Researcher: The target is a DinB-like domain-containing protein from an Acidobacteriota bacterium.

Target sequence: MEAACSLERLPGIGLLEQTPMILEKLLLAVPPEMLEWKPSTERWSVSEVLGHLAETEETFRERTRRMIEEDLPFLESYDQNASHAAGNYSGRPAREQLKRFCHKRDRALAWLRYLPAGVATRTGRHAELGQITVGELMNEWAFHDLGHIRQIAELYRARAFYPEMGAFQRYYTVRP

Starting minibinder sequence: MEKMITIKIIYVGKTKTKEITKEELKKLLRKTDIFESPDPDKVSLYMEKDLGFITIEVDAEDVKEALE

Structure prediction before any mutation:
């Protein structure tokens, strides 16, 4: 047993565990119709952001699995625009997308928690970044969660609150 | 004839400066999220590529004019 590695968790797990609850609280904070609003035809609603998170779970999990189980695997690029164009992020209400994401996150966490900490040094070859580690990927996974949480917050600011701020709108050169 | 707009693209640990037209900026704005920048004279535009985020810095006034 590698005592130096056996008591540590993979990086990012602390945030990954909390993302489902954070998203649940965010969805409770606004009327349901806000969750389907789009800033333009080319930008995502809350529902589509959740669908994207649900779809990308498999990419993060599969990259992690391959880097652990294979020797320096080549990791293909993910094309979010093609996935969105195929309808992968839409077609379901936000609550169903959240349920789908939470189920996939629960499955990922059940597996990730049992991995030896030493796997964080396992590597893969990223199409654009060169060699990366599992530890780096785990940090990116958590960072990605937070990026989309921020994106949802900006949708709320733009649709729900900024239009009703009256005089306070003058604080901002560019509206959200 | 045409005023050019300077943008700074930050991706894959690299920074690249580019000159674009107002029409190109309008197209960019339709597909990016607009966030406040630490520099009050600028805004940050965000988009995702390969599960990472591209950051584009641009003058707030240029964005305001493009949205009008």
């Amino acid at each position: 047993m590698e005592a130096a590695c056996s008591l540590e968790r993979l990086p990012g797990i602390g945030l990954l565990e909390q993302t489902p609850m954070i998203l649940e609280k965010l969805l409770l904070a606004v009327p349901p119709e806000m969750l389907e609003w789009k800033p333009s035809t080319e930008r995502w609603s809350v529902s589509e952001v959740l669908g994207h998170l649900a779809e990308t779970e498999e990419t993060f999990r599969e990259r992690t699995r391959r880097m652990i189980e294979e020797d320096l695997p080549f990791l293909e690029s993910y094309d979010q625009n093609a996935s969105h164009a195929a309808g992968n992020y839409s077609g379901r209400p936000a609550r169903e997308q959240l349920k789908r994401f939470c189920h996939k996150r629960d499955r990922a966490l059940a597996w990730l928690r049992y991995l030896p900490a030493g796997v964080a040094t396992r590597t893969g070859r990223h199409a654009e970044l060169g060699q990366i580690t599992v530890g780096e990927l785990m940090n990116e996974w958590a960072f990605h969660d937070l990026g989309h949480i921020r994106q949802i917050a900006e949708l709320y600011r733009a649709r729900a609150f900024y239009p009703e701020m009256g005089a306070f709108q003058r604080y901002y050169t560019v509206r959200p | 004839m045409e005023k050019m707009i300077t943008i700074k693209i930050i991706y894959v640990g690299k920074t690249k400066t580019k000159e674009i037209t107002k029409e190109e900026l309008k197209k960019l704005l339709r597909k990016t999220d607009i966030f406040e920048s630490p520099d009050p004279d600028k805004v940050s535009l965000y988009m995702e590529k390969d599960l990472g985020f591209i950051t584009i810095e641009v003058d707030a006034e240029d964005v305001k004019e493009a949205l009008e």

Modeller: Every structure and binding outcome here is computed, not measured.

Researcher: The binder's strand residue E48 hydrogen-bonds to the target's H52, H144 and H148, and through its backbone to Q80. What's the outcome of E to F at position 48?

Modeller: A reduction in predicted binding. The mutant has no reliable placement on the target. Phenylalanine probably cannot satisfy histidines that a carboxylate suits.

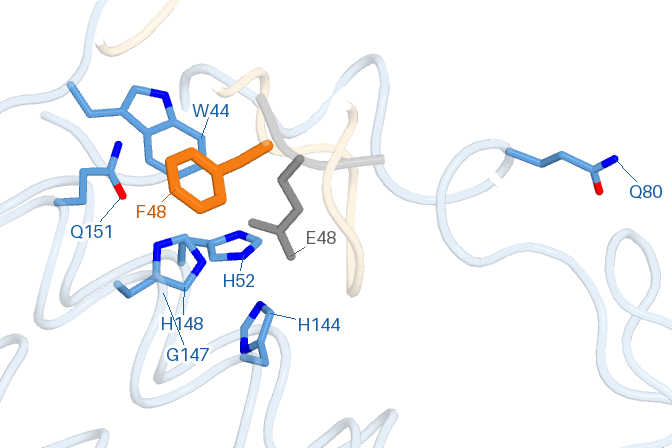
E to F at binder position 48 near target H52, H144 and H148, with the old side chain gray, the new one orange and target residues blue. Only one of the repeated predictions is pictured each time, with dashes for its possible hydrogen bonds; the text follows the consensus of the predictions, so the two can differ.

Researcher: Binder D33 pairs with target R43 and Q151, while binder V43 rests against target V174 and I34 only grazes it. Do D to S at 33, I to V at 34 and V to E at 43 improve recognition?

Modeller: No, predicted recognition worsens, and the docking is uncertain. Losing a salt bridge or putting charge against valine could each hurt, but the mutations aren't separable.

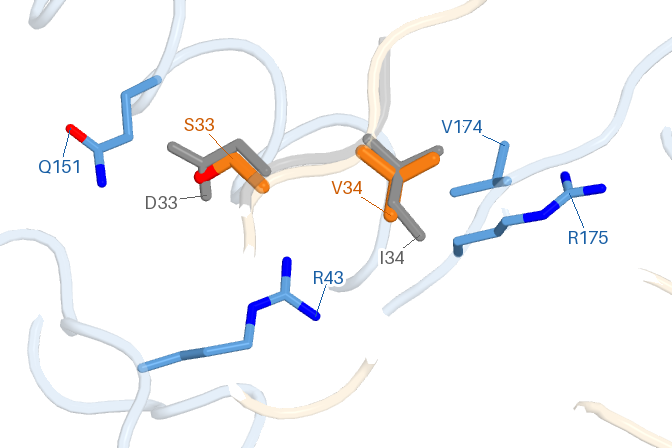
D to S at 33 and I to V at 34, with target R43, Q151 and V174.

Researcher: Is E to M at position 48, facing those histidines, better than the starting design?

Modeller: No, it's predicted to be poorer, again without a dependable arrangement. Methionine is flexible and closer to glutamate in size, so the missing carboxylate likely matters more than bulk.

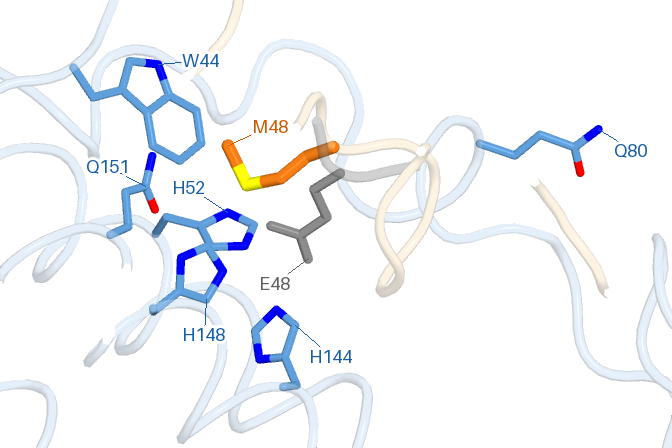
E to M at 48, with target H52, H144 and H148.

Researcher: Binder strand residue F53 lies against target H144, G147 and H148, and helical L67 brushes V174. Would F to W at 53 with L to Q at 67 make binding worse or better?

Modeller: Better, by prediction, and this mutant becomes the current lead. W53 covers target G147 and H148, while Q67 gains packing and backbone hydrogen bonds with target R175. Either the broader ring or the new polar contacts could be responsible.

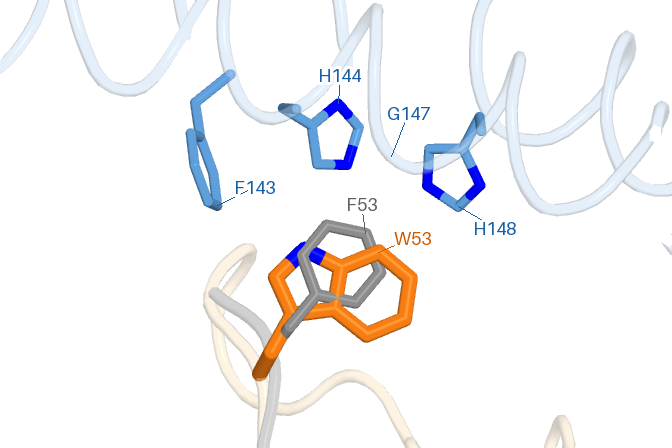
F to W at 53, with target H144, G147 and H148.

Researcher: Binder D33 has a salt bridge to target R43 and a hydrogen bond to Q151. What comes of D to L at position 33?

Modeller: Predicted binding falls below the current lead's, with no trustworthy pose. Leucine's side chain can make neither interaction, which probably explains it.

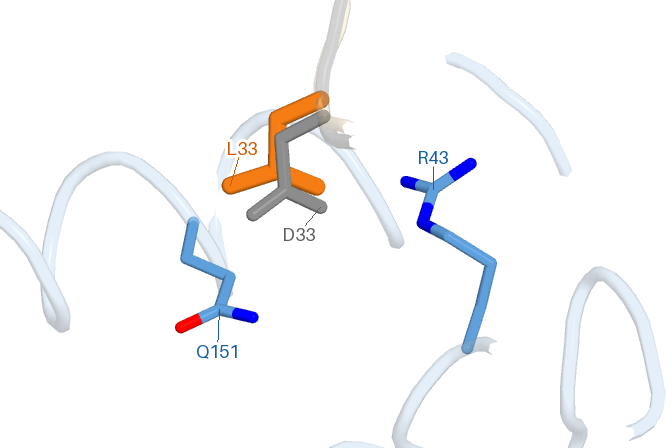
D to L at 33, with target R43 and Q151.

Researcher: Does V to T at position 43, on the binder strand against target V174, improve recognition?

Modeller: No, predicted recognition is essentially unaffected, so V43 stays. Threonine only skims V174, but its similar branched shape may make it tolerable.

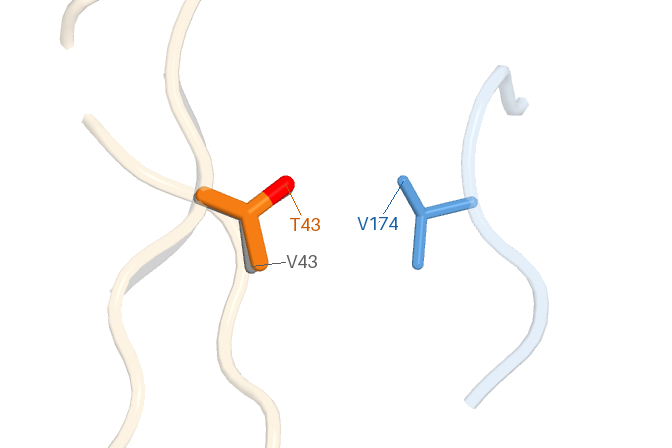
V to T at 43, with target V174.

Researcher: Binder loop residue L51 nestles among target T56, T59, F60, Y78 and H144. Is L to R at 51, with V to S at 43 beside target V174, better than the current lead?

Modeller: No, it's predicted to be far poorer, and cannot be placed with confidence. Forcing a charge into a largely nonpolar pocket is a plausible cause, though serine may contribute.

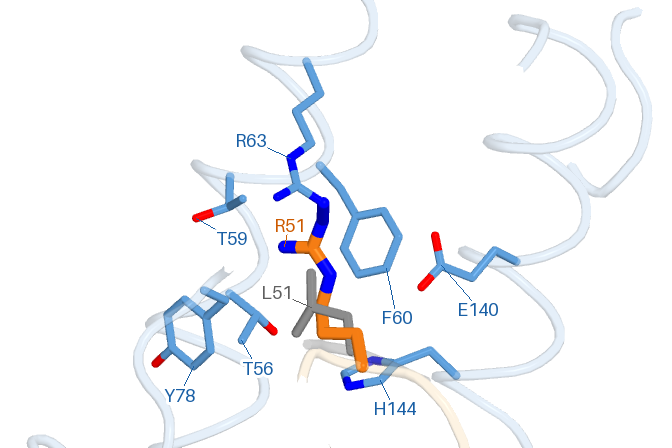
L to R at 51, with target T56, T59, F60, Y78 and H144.

Researcher: Binder strand residue K49 forms a salt bridge with target E128. Would K to A at position 49 help or hurt?

Modeller: It's expected to hurt, and no convincing complex emerges. Removing a positive charge beside E128 may be why, particularly with the binder's acidic D50 nearby.

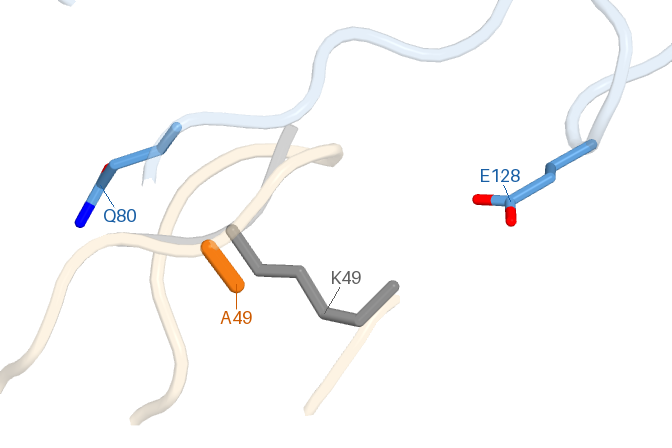
K to A at 49, with target Q80 and E128.

Researcher: In the current lead, binder strand residue Y46 only grazes target R150. What's the outcome of Y to E at position 46?

Modeller: A predicted improvement, and it's carried forward. E46 makes a salt bridge with R150, so a complementary charge seems more useful than a loosely placed ring.

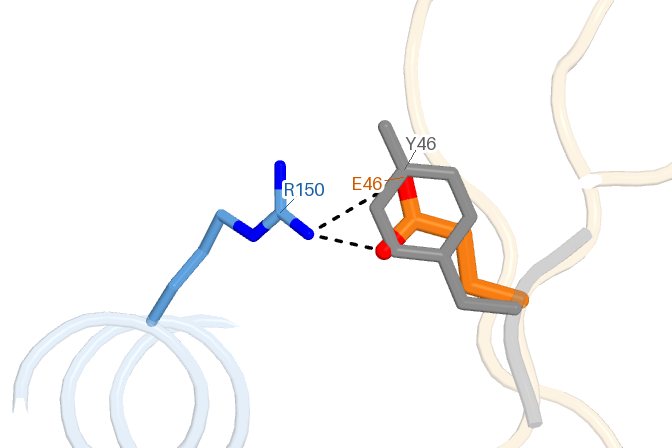
Y to E at 46, with target R150.

Researcher: Binder loop residue V12 leans on target L129. Does V to T at position 12 improve recognition?

Modeller: No, the prediction hardly moves, and V12 remains. Threonine keeps the contact, suggesting that this spot tolerates some polarity.

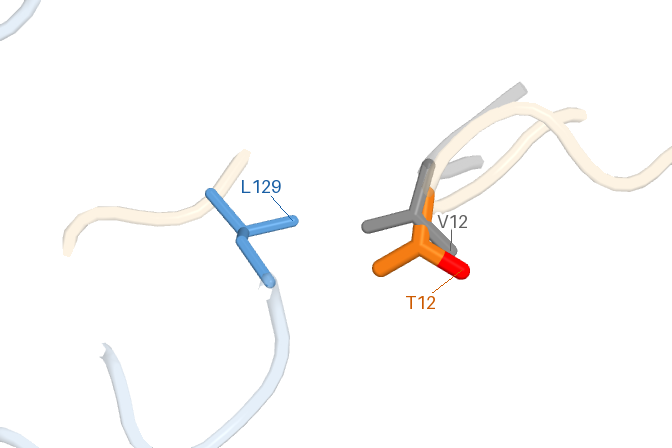
V to T at 12, with target L129.

Researcher: Binder Y11 hydrogen-bonds to target E128, E48 to the histidines, and Q67 to R175. Does combining Y to R at 11, E to P at 48 and Q to L at 67 beat the current lead?

Modeller: No, it's a poorer binder in the prediction. R11 finds no lasting partner, P48 keeps only packing against target Q80, and L67 merely brushes V174. Binder D50 and L51 gain backbone hydrogen bonds, apparently too little compensation. No single mutation can be blamed.

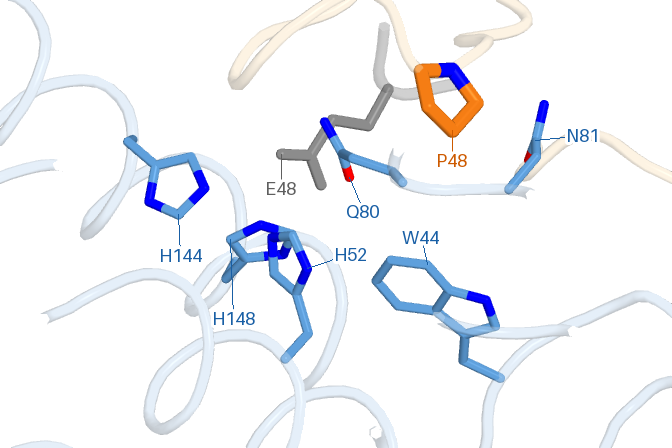
E to P at 48, with target H52, Q80, H144 and H148.

Researcher: Binder strand residue F35 sits against target R150 and E154. Would F to Y at position 35 make binding worse or better?

Modeller: Better, as modelled, so Y35 joins the current lead. It touches the same residues. A hydroxyl may suit these charged surroundings, but the contacts don't explain the gain.

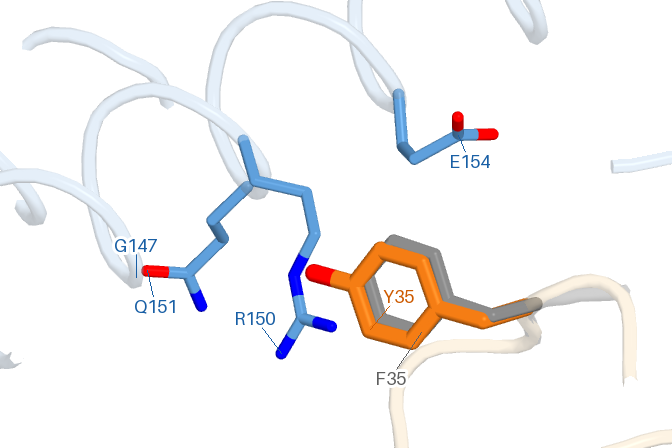
F to Y at 35, with target R150 and E154.

Researcher: Binder V12 and I34 now touch the target only lightly. Binder loop residue D50 bonds to target R63, H126 and the Y78 backbone, but sits near the like-charged E128. What's the outcome of V to A at 12, I to L at 34 and D to N at 50?

Modeller: Predicted binding improves, and all three are kept. A12 just reaches target L129, and L34 settles against V174. N50 gives up R63 and H126, keeps Y78 and hydrogen-bonds to E128. Relieved repulsion and closer packing may both help, though neither is isolated.

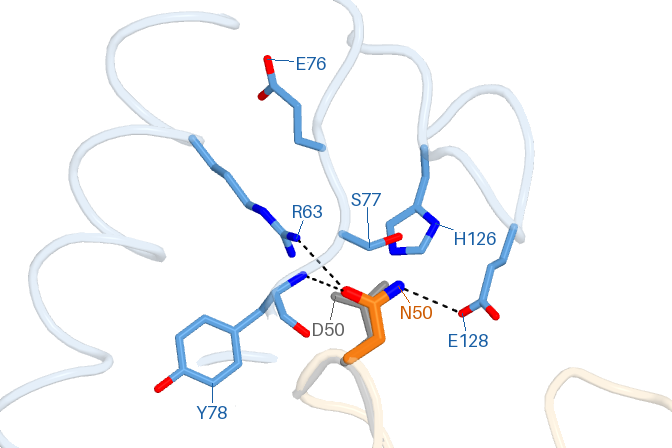
D to N at 50, with target R63, Y78, H126 and E128.

Researcher: Does Y to G at position 35, removing the binder's ring from target R150 and E154, improve recognition?

Modeller: No, predicted recognition worsens sharply. Glycine holds no stable contact, although binder L34 picks up target P176. Lost packing and a floppier strand are likely reasons.

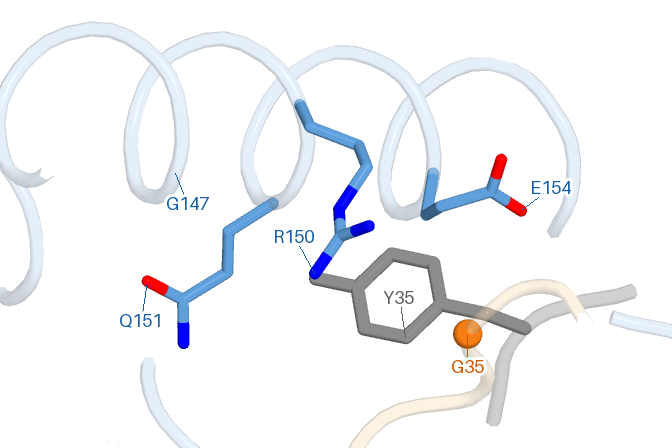
Y to G at 35, with target R150 and E154.

Researcher: Binder Y11 engages target E128, D33 engages R43 and Q151, and L34 meets V174. Is Y to H at 11, D to H at 33 and L to H at 34 better than the current lead?

Modeller: No, it's predicted to be much poorer. H11 scarcely reaches target E128, H33 keeps Q151 but loses the salt bridge, and H34 leaves V174. Binder V63 loses packing and Q67 its hydrogen bonds. These losses together seem to outweigh new contacts from binder R30, K49 and N50.

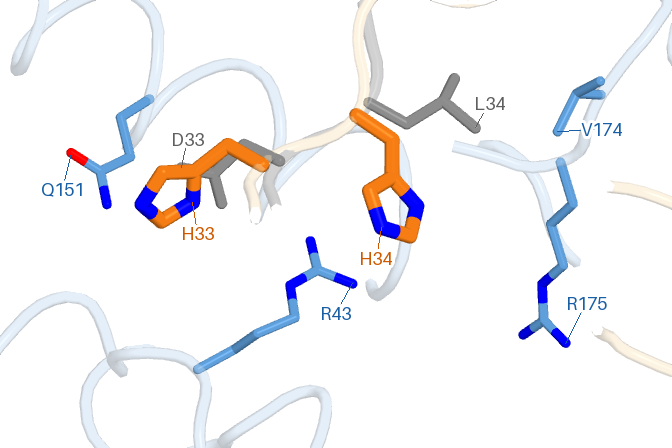
D to H at 33 and L to H at 34, with target R43, Q151 and V174.

Researcher: Which design is best overall?

Modeller: The current lead, carrying A12, L34, Y35, E46, N50, W53 and Q67. Its modelled interface is confident, and it's predicted to bind far better than the start.

Final sequence: MEKMITIKIIYAGKTKTKEITKEELKKLLRKTDLYESPDPDKVSLEMEKNLGWITIEVDAEDVKEAQE

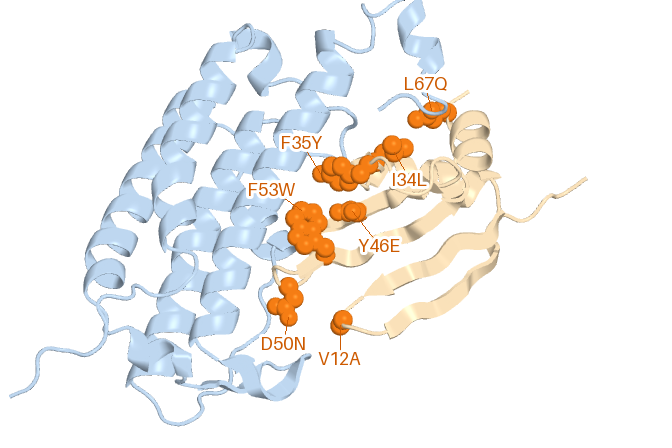
The whole final complex, with the target pale blue, the binder pale orange and side chains that differ from the start as orange spheres.

Researcher: What does this target want from a binder?

Modeller: The predictions favor glutamate at binder position 48 for the target's histidines, acids at 33 and 46 for target R43 and R150, and an aromatic ring at 35, preferably tyrosine. Near target E128, they favor keeping lysine at 49.

Evidence from combined mutations is less direct, but supports leucine at binder position 51 for the nonpolar pocket, leucine at 34 against target V174, tyrosine at 11 and asparagine at 50 beside E128, tryptophan at 53 over G147 and H148, and glutamine at 67 for R175. Binder positions 12 and 43 tolerate threonine.

The predictions argue against nonpolar replacements at binder positions 33 and 48, glycine at 35, and probably a charge at 51.